Ranking variants of a minibinder against MobC

The target is the plasmid mobilization relaxosome protein MobC, from Eubacteriales.

Target sequence: MKARTYKKLLRLNQDEQERLRYLSKSTGLNQEQVLRKVLMDAPLLERPTADYIKMSRQIAALGNNLNQLAHIANASGKVSNTDLLTAKQIMEQIWRYIKGGGVQ

Starting binder, the first incumbent: SNRKLTKKELKERLIYVAELVITIIDKLKNGEDPFDEVMEVLKTVEEIVASGVSKDIIQAFIEILTFLEKAVKDPEAKRRIKKLIEELKQ

Structure prediction before any mutation:
Amino acid sequence: MKARTYKKLLRLNQDEQERLRYLSKSTGLNQEQVLRKVLMDAPLLERPTADYIKMSRQIAALGNNLNQLAHIANASGKVSNTDLLTAKQIMEQIWRYIKGGGVQ
Amino acid sequence: SNRKLTKKELKERLIYVAELVITIIDKLKNGEDPFDEVMEVLKTVEEIVASGVSKDIIQAFIEILTFLEKAVKDPEAKRRIKKLIEELKQ
């Protein structure tokens, strides 16, 4: 017999409570039994990590800086050596951010 | 390829693209021909996008490729870069 020694307080909004009541009624299980069955049986998919979301946004911000260089170069008709140096610095920032593995 | 990349594989491919772009920039600065590296960027970006990535990463690719298209001199390299940019915007 496995003892249940851990307590968890769960607050539900109205929609969540109505769903739980429906499941309890339709299955004949009490609400605790429904929650336990869902916990043990339902496959939960991992959501995208905060690190992936943050990485994606930071890369996009740095990429926007490159796009601004491209617009300036288009107006002048060429990409200068100064533009290449700036673009390299931006790409090195992207490289360091990705390689750091979400350290920052 | 249409297989899904793991988080580690995605990170490695993103690092590879960044290193290729840095190499392209260095070659352009030195008057060297970056054609092979440009083609490899295009191939690698296509593989990453096919694996499924966020809109933020796709937009960053568009912005990086837009800069490269303006920076390279070779008309064929420009054409191939521009073609991928249009595909990514769809």
């Amino acid at each position: 017999m496995k003892a249940r020694t851990y307590k968890k307080l769960l607050r539900l909004n109205q929609d969540e409570q109505e769903r739980l009541r429906y499941l309890s009624k339709s299955t004949g299980l009490n609400q605790e039994q429904v929650l336990r069955k869902v916990l043990m049986d339902a496959p939960l998919l991992e959501r995208p990590t905060a690190d992936y979301i943050k990485m994606s946004r930071q890369i996009a911000a740095l990429g926007n800086n490159l796009n601004q260089l491209a617009h300036i170069a288009n107006a002048s008709g060429k990409v200068s050596n100064t533009d290449l140096l700036t673009a390299k610095q931006i790409m090195e920032q992207i490289w360091r951010y990705i390689k750091g593995g979400g350290v920052q | 390829s249409n297989r899904k990349l793991t988080k580690k594989e995605l990170k490695e491919r993103l690092i590879y693209v960044a290193e290729l772009v840095i190499t392209i920039i260095d070659k352009l600065k030195n008057g060297e021909d970056p054609f092979d590296e440009v083609m490899e960027v295009l191939k690698t970006v296509e593989e990453i996008v096919a694996s499924g990535v966020s809109k933020d990463i796709i937009q960053a690719f568009i912005e990086i490729l837009t800069f490269l298209e303006k920076a390279v001199k070779d008309p064929e390299a420009k054409r191939r870069i521009k073609k991928l940019i249009e595909e990514l915007k769809q």

All structures and binding outcomes here are computed rather than measured.

The first variant changes binder valine 21, which rests against the target's Met91, to tyrosine. Is a colleague right to expect weaker binding? Yes, predicted binding is far weaker, and no reliable pose emerges. The aromatic ring probably needs more room than this site offers.

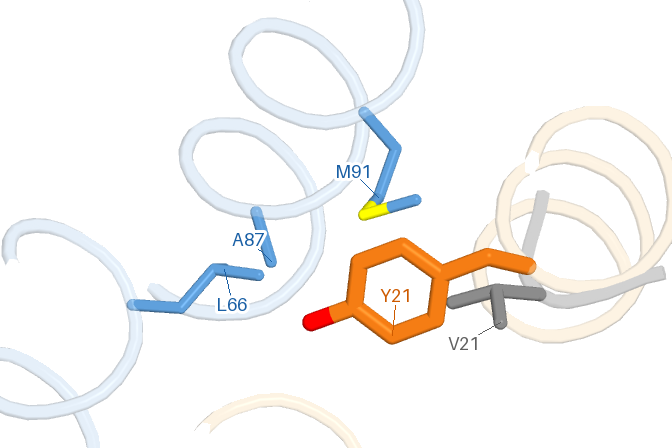
Valine 21 (gray) to tyrosine (orange), overlaid on the earlier pose, with target Leu66, Ala87 and Met91 (blue). Dashes in these pictures mark polar contacts in a single prediction; a bond that most other predictions lack is treated as absent in the text.

Binder Ile22 touches target Lys88, Met91 and Glu92, while binder Asp56 touches target Ser56, Arg57 and Ala60. Does binding survive changing isoleucine 22 to glutamate and aspartate 56 to tryptophan? No, it is predicted to weaken sharply, leaving the pose uncertain. Repulsion from Glu92 or the bulk of tryptophan could be responsible.

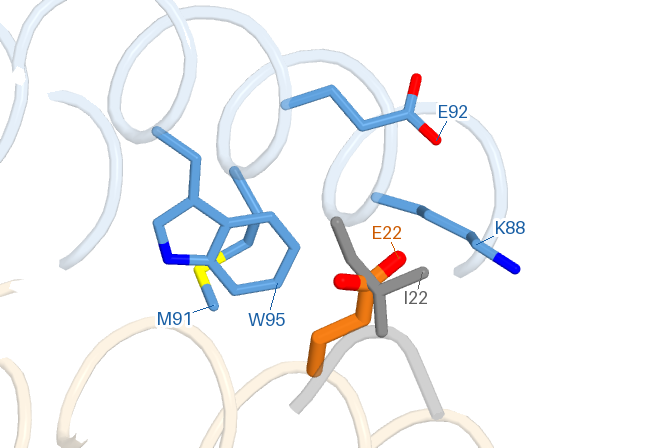
Isoleucine 22 to glutamate, with target Lys88, Met91, Glu92 and Trp95.

True or false: changing binder leucine 28, which meets target Leu84, to tyrosine costs binding? True, the predicted loss is large, and the binder cannot be placed with confidence. This end of its first helix may lack space for a ring.

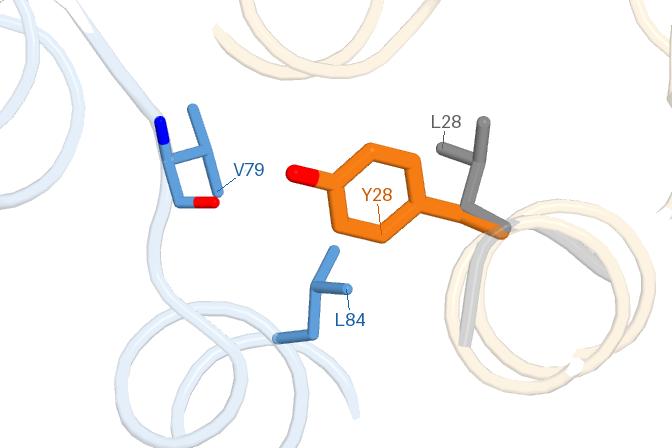
Leucine 28 to tyrosine, overlaid on the earlier pose, with target Val79 and Leu84.

Binder Asp26 forms a salt bridge with target Lys88. Which binds more tightly, the incumbent or the variant changing aspartate 26 to glutamate? The incumbent, by a wide predicted margin. The variant has no dependable pose despite keeping the charge, so side-chain length may matter.

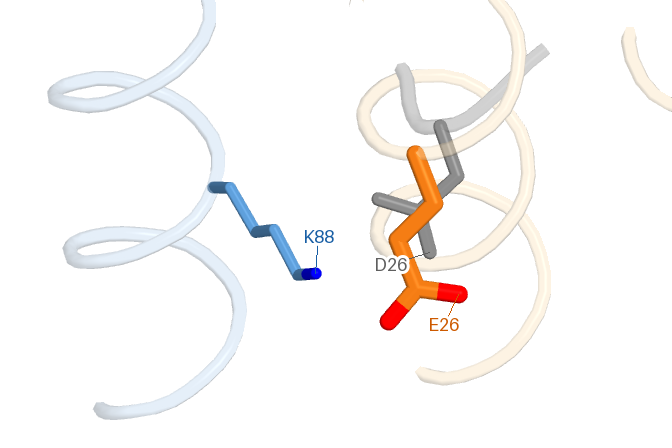
Aspartate 26 to glutamate, overlaid on the earlier pose, with target Lys88.

Binder Lys7, in the first helix, grazes target Thr49 and Asp51. Does changing lysine 7 to methionine weaken binding, as a colleague suspects? No, predicted binding strengthens, and this variant becomes the incumbent. Met7 lies against target Asp51, Tyr52 and Met55, although binder Asp56 loses contact with target Arg57. An uncharged chain probably suits the tyrosine and methionine surface better.

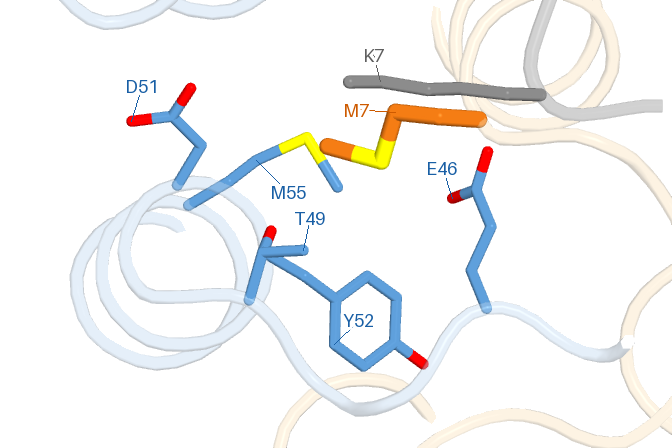
Lysine 7 to methionine, with target Thr49, Asp51, Tyr52 and Met55.

In the binder's third helix, Ile57 contacts target Tyr52 and Ser56, and Thr66 skims target Asn67 and Ala70. Does binding survive changing isoleucine 57 to leucine and threonine 66 to serine? Yes, predicted binding is about the same, so the incumbent stays. Leu57 shifts to target Ile59, perhaps trading one contact for another, while Ser66 only brushes Ala70.

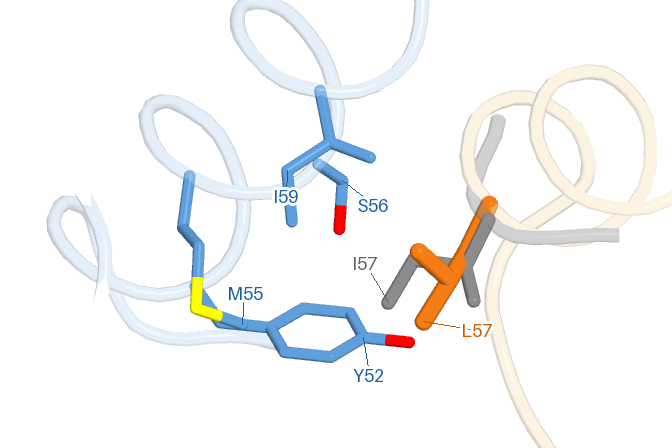
Isoleucine 57 to leucine, with target Tyr52, Met55, Ser56 and Ile59.

True or false: changing binder alanine 18, which sits against target Trp95, to lysine costs binding? True, predicted binding falls steeply. Lys18 reaches target Met91 and Trp95, but binder Glu19 loses its hydrogen bond and packing with Trp95, and binder Asp26 its packing with target Lys88. The long, charged chain seems to disturb a close fit.

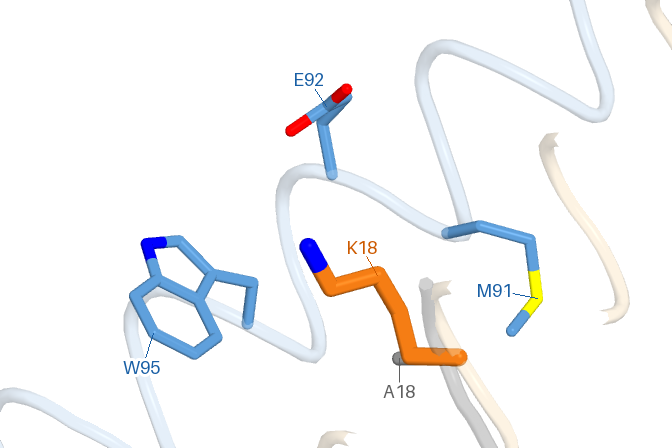
Alanine 18 to lysine, with target Met91, Glu92 and Trp95.

Binder Phe67 nestles among target Leu66, Leu69, Ala70, Val79, Leu84 and Ala87. Which binds more tightly, the incumbent or the variant changing phenylalanine 67 to glutamine? The incumbent is predicted to bind far more tightly, and the variant's pose is unresolved. A polar amide is probably a poor substitute for the ring in this hydrophobic pocket.

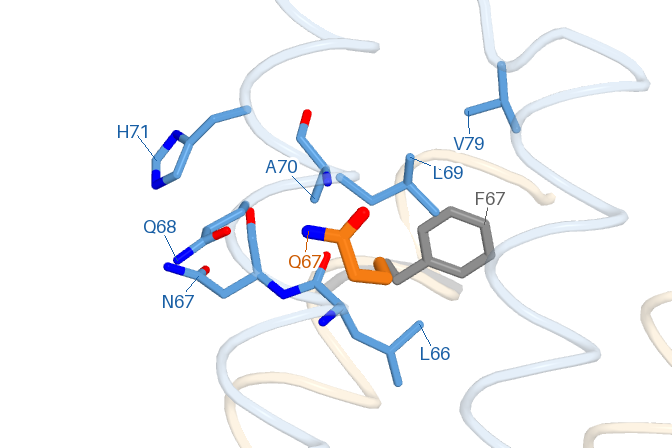
Phenylalanine 67 to glutamine, overlaid on the earlier pose, with target Leu66, Leu69, Ala70 and Val79.

Binder Ile15 leans on target Ile98 and Lys99. Is a colleague right that changing isoleucine 15 to leucine weakens binding? No, predicted binding is comparable, and the incumbent stays. Leu15 keeps both contacts and adds target Trp95, suggesting that either hydrophobic shape fits.

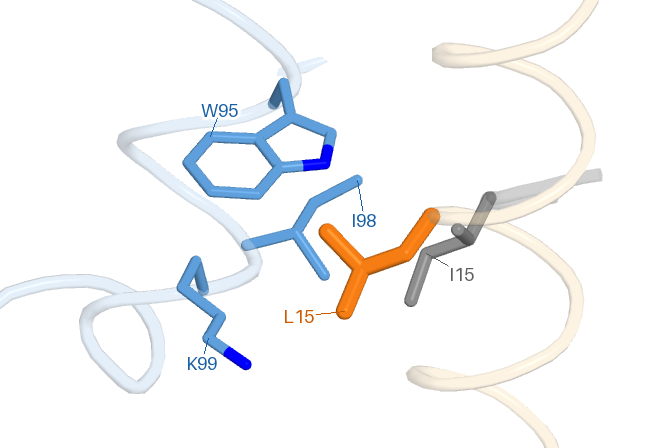
Isoleucine 15 to leucine, with target Trp95, Ile98 and Lys99.

Does binding survive changing binder isoleucine 22, which touches target Lys88, Met91 and Glu92, to methionine? Yes, it is predicted to hold about level, and the incumbent remains. Met22 keeps those partners and also reaches target Trp95. A flexible nonpolar chain apparently serves as well, though the added contact brings no clear gain.

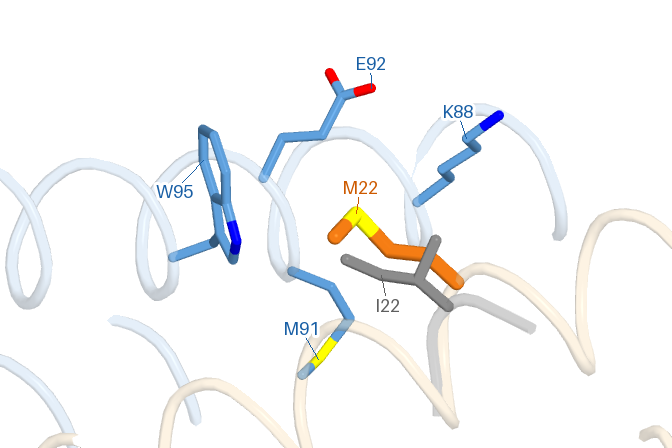
Isoleucine 22 to methionine, with target Lys88, Met91, Glu92 and Trp95.

Val53, in a binder loop, brushes target Tyr52, while binder Ile57 contacts target Tyr52 and Ser56. True or false: changing both valine 53 and isoleucine 57 to leucine costs binding? True, the predicted loss is large, with no trustworthy pose. Leu57 is tolerated alongside Ser66, so suspicion falls on the larger loop residue or the combination.

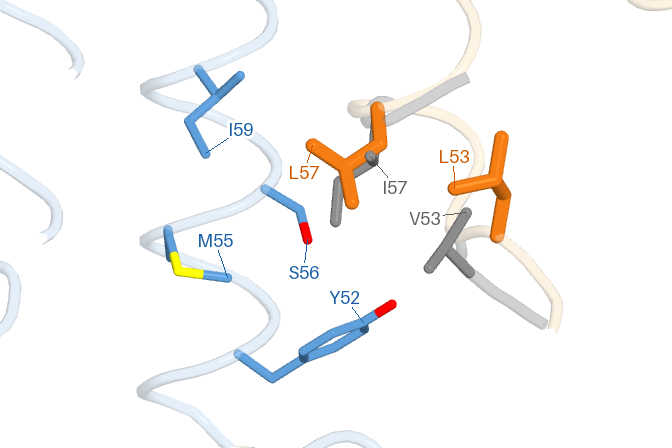
Valine 53 and isoleucine 57 to leucine, overlaid on the earlier pose, with target Tyr52, Ser56 and Ile59.

Binder Glu63 lies against target Gly63, Asn64 and Asn67 and hydrogen bonds to the Asn64 backbone. Which binds more tightly, the incumbent or the variant changing glutamate 63 to aspartate? The variant is predicted to, and it becomes the incumbent. Asp63 keeps the hydrogen bond and its packing against Gly63 and Asn67. A shorter chain may be easier to hold in place, but the contacts alone do not explain the gain.

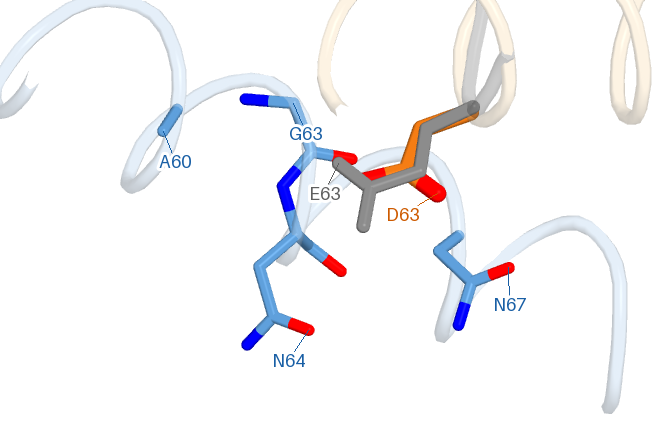
Glutamate 63 to aspartate, with target Gly63, Asn64 and Asn67.

Binder Asp26 pairs with target Lys88, and binder Phe67 fills the target's hydrophobic pocket. Is a colleague right to expect weaker binding from changing aspartate 26 and phenylalanine 67 both to glutamate? Yes, predicted binding is far weaker, with no convincing pose. The first mutation is already unfavorable alone, and burying a charge in the pocket probably adds a penalty.

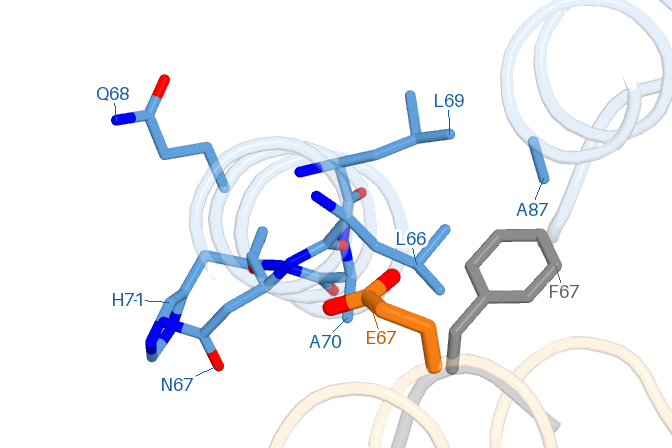
Phenylalanine 67 to glutamate, overlaid on the earlier pose, with target Leu66, Leu69, Ala70 and Ala87.

Binder Leu28 meets target Leu84, and binder Ile57 meets target Tyr52 and Ser56. Does binding survive changing leucine 28 to isoleucine and isoleucine 57 to alanine? No, it is predicted to weaken greatly. Ile28 keeps Leu84 and Ala57 touches target Ile59, but binder Ser54 loses its packing with Tyr52 and its hydrogen bonds to Tyr52 and Ser56. New contacts from binder Leu14, Asp63 and Lys70 to target Ile59, Ala70 and Ala73, respectively, do not compensate. Alanine may be too small to support the neighboring loop, though neither mutation is tested alone.

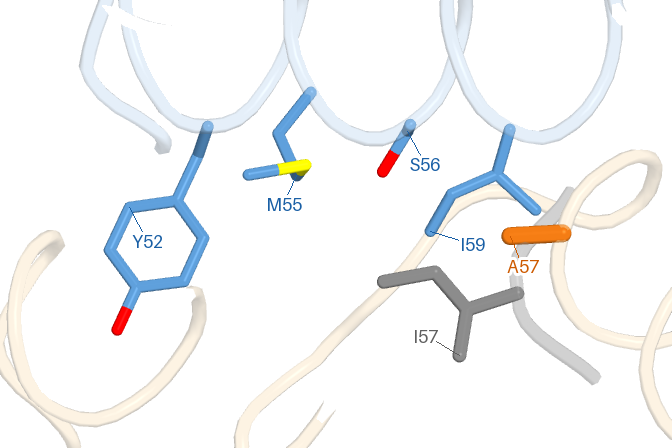
Isoleucine 57 to alanine, with target Tyr52, Met55, Ser56 and Ile59.

Binder Lys70 touches and hydrogen bonds to target Asn74, while binder Leu28 meets target Leu84. True or false: changing leucine 28 to isoleucine and lysine 70 to leucine costs binding? False, predicted binding improves, and both mutations enter the incumbent. Ile28 still meets Leu84, and Leu70 gives up the hydrogen bond but rests against target Ala70 and Asn74. Nonpolar packing at the pocket's rim may help, although the credit belongs to the pair.

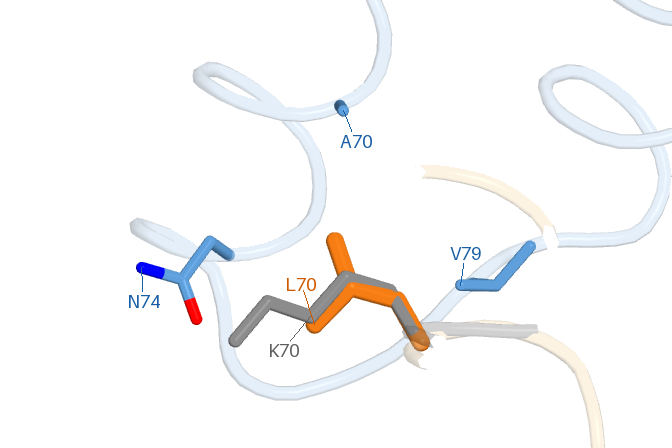
Lysine 70 to leucine, with target Ala70, Asn74 and Val79.

Lys4, in the binder's opening loop, touches target Leu45. Which binds more tightly, the incumbent or the variant changing lysine 4 to arginine? Neither, as the predictions look equivalent, so the incumbent stays. Arg4 keeps the same contact, probably because both residues offer a long stem to pack against.

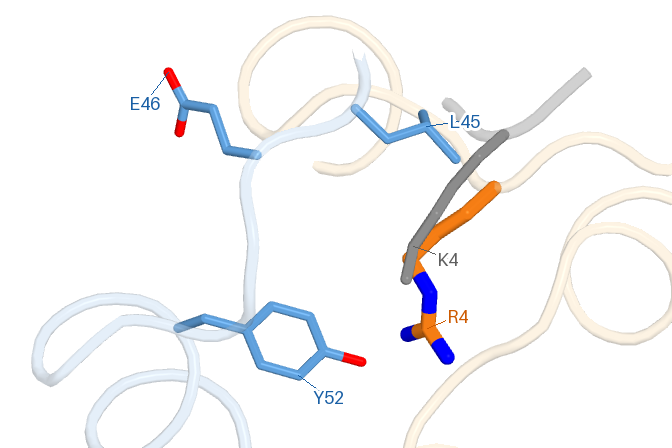
Lysine 4 to arginine, with target Leu45, Glu46 and Tyr52.

Binder Glu19 lies against target Trp95 and hydrogen bonds to it. Does changing glutamate 19 to threonine weaken binding, as a colleague thinks? No, predicted binding is comparable, and the incumbent remains. Thr19 keeps the hydrogen bond but not the packing, while binder Ile15 now touches Trp95, perhaps making up the difference.

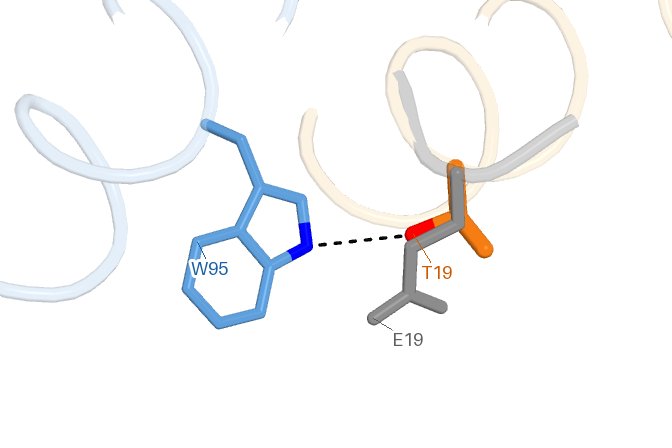
Glutamate 19 to threonine, with target Trp95.

Does binding survive changing binder isoleucine 64, which contacts target Leu66 and Met91, to glutamate? No, predicted binding drops sharply, and no reliable pose is found. A carboxylate here would probably have to shed water without gaining a polar partner.

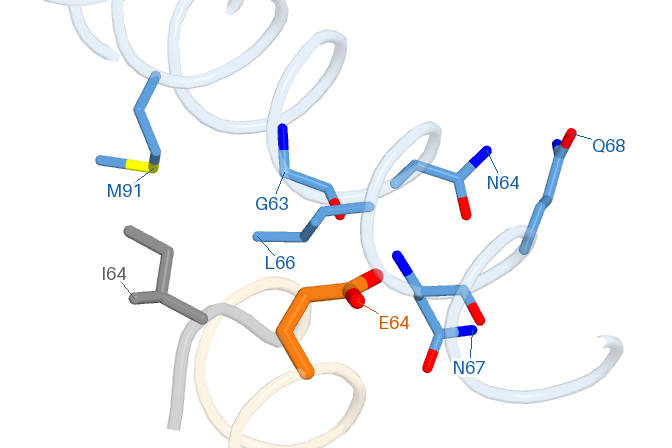
Isoleucine 64 to glutamate, overlaid on the earlier pose, with target Leu66, Asn67 and Met91.

The best design overall carries lysine 7 to methionine, leucine 28 to isoleucine, glutamate 63 to aspartate and lysine 70 to leucine. It has a confidently modelled interface and is predicted to bind far better than the start.

Final sequence: SNRKLTMKELKERLIYVAELVITIIDKIKNGEDPFDEVMEVLKTVEEIVASGVSKDIIQAFIDILTFLELAVKDPEAKRRIKKLIEELKQ

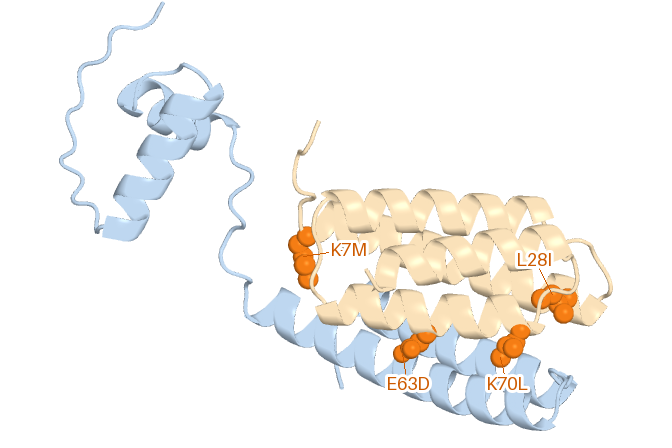
The final complex, with the target pale blue, the binder pale orange and side chains that differ from the start as orange spheres.

The predictions favor a binder whose first and third helices present a closely fitted, largely hydrophobic face. Binder Phe67 fills the pocket around target Leu66, Val79 and Leu84, while nonpolar residues at binder positions 21, 22 and 64 cover target Met91. Position 18 does better small, against target Trp95. Toward the edges, the favored binder residues are Met7, against target Tyr52 and Met55, and Ile28 together with Leu70.

Among the binder's polar residues, the predictions prefer aspartate to glutamate both at 26, opposite target Lys88, and at 63, opposite target Gly63. They also appear to favor keeping the hydrogen bonds of binder Ser54, with valine at 53 and isoleucine or leucine at 57. Binder positions 4, 15, 19 and 22 tolerate arginine, leucine, threonine and methionine, respectively. The changes to avoid are tyrosine at 21 or 28, lysine at 18, a negative charge at 64 and possibly 22, and a polar replacement for the ring at 67.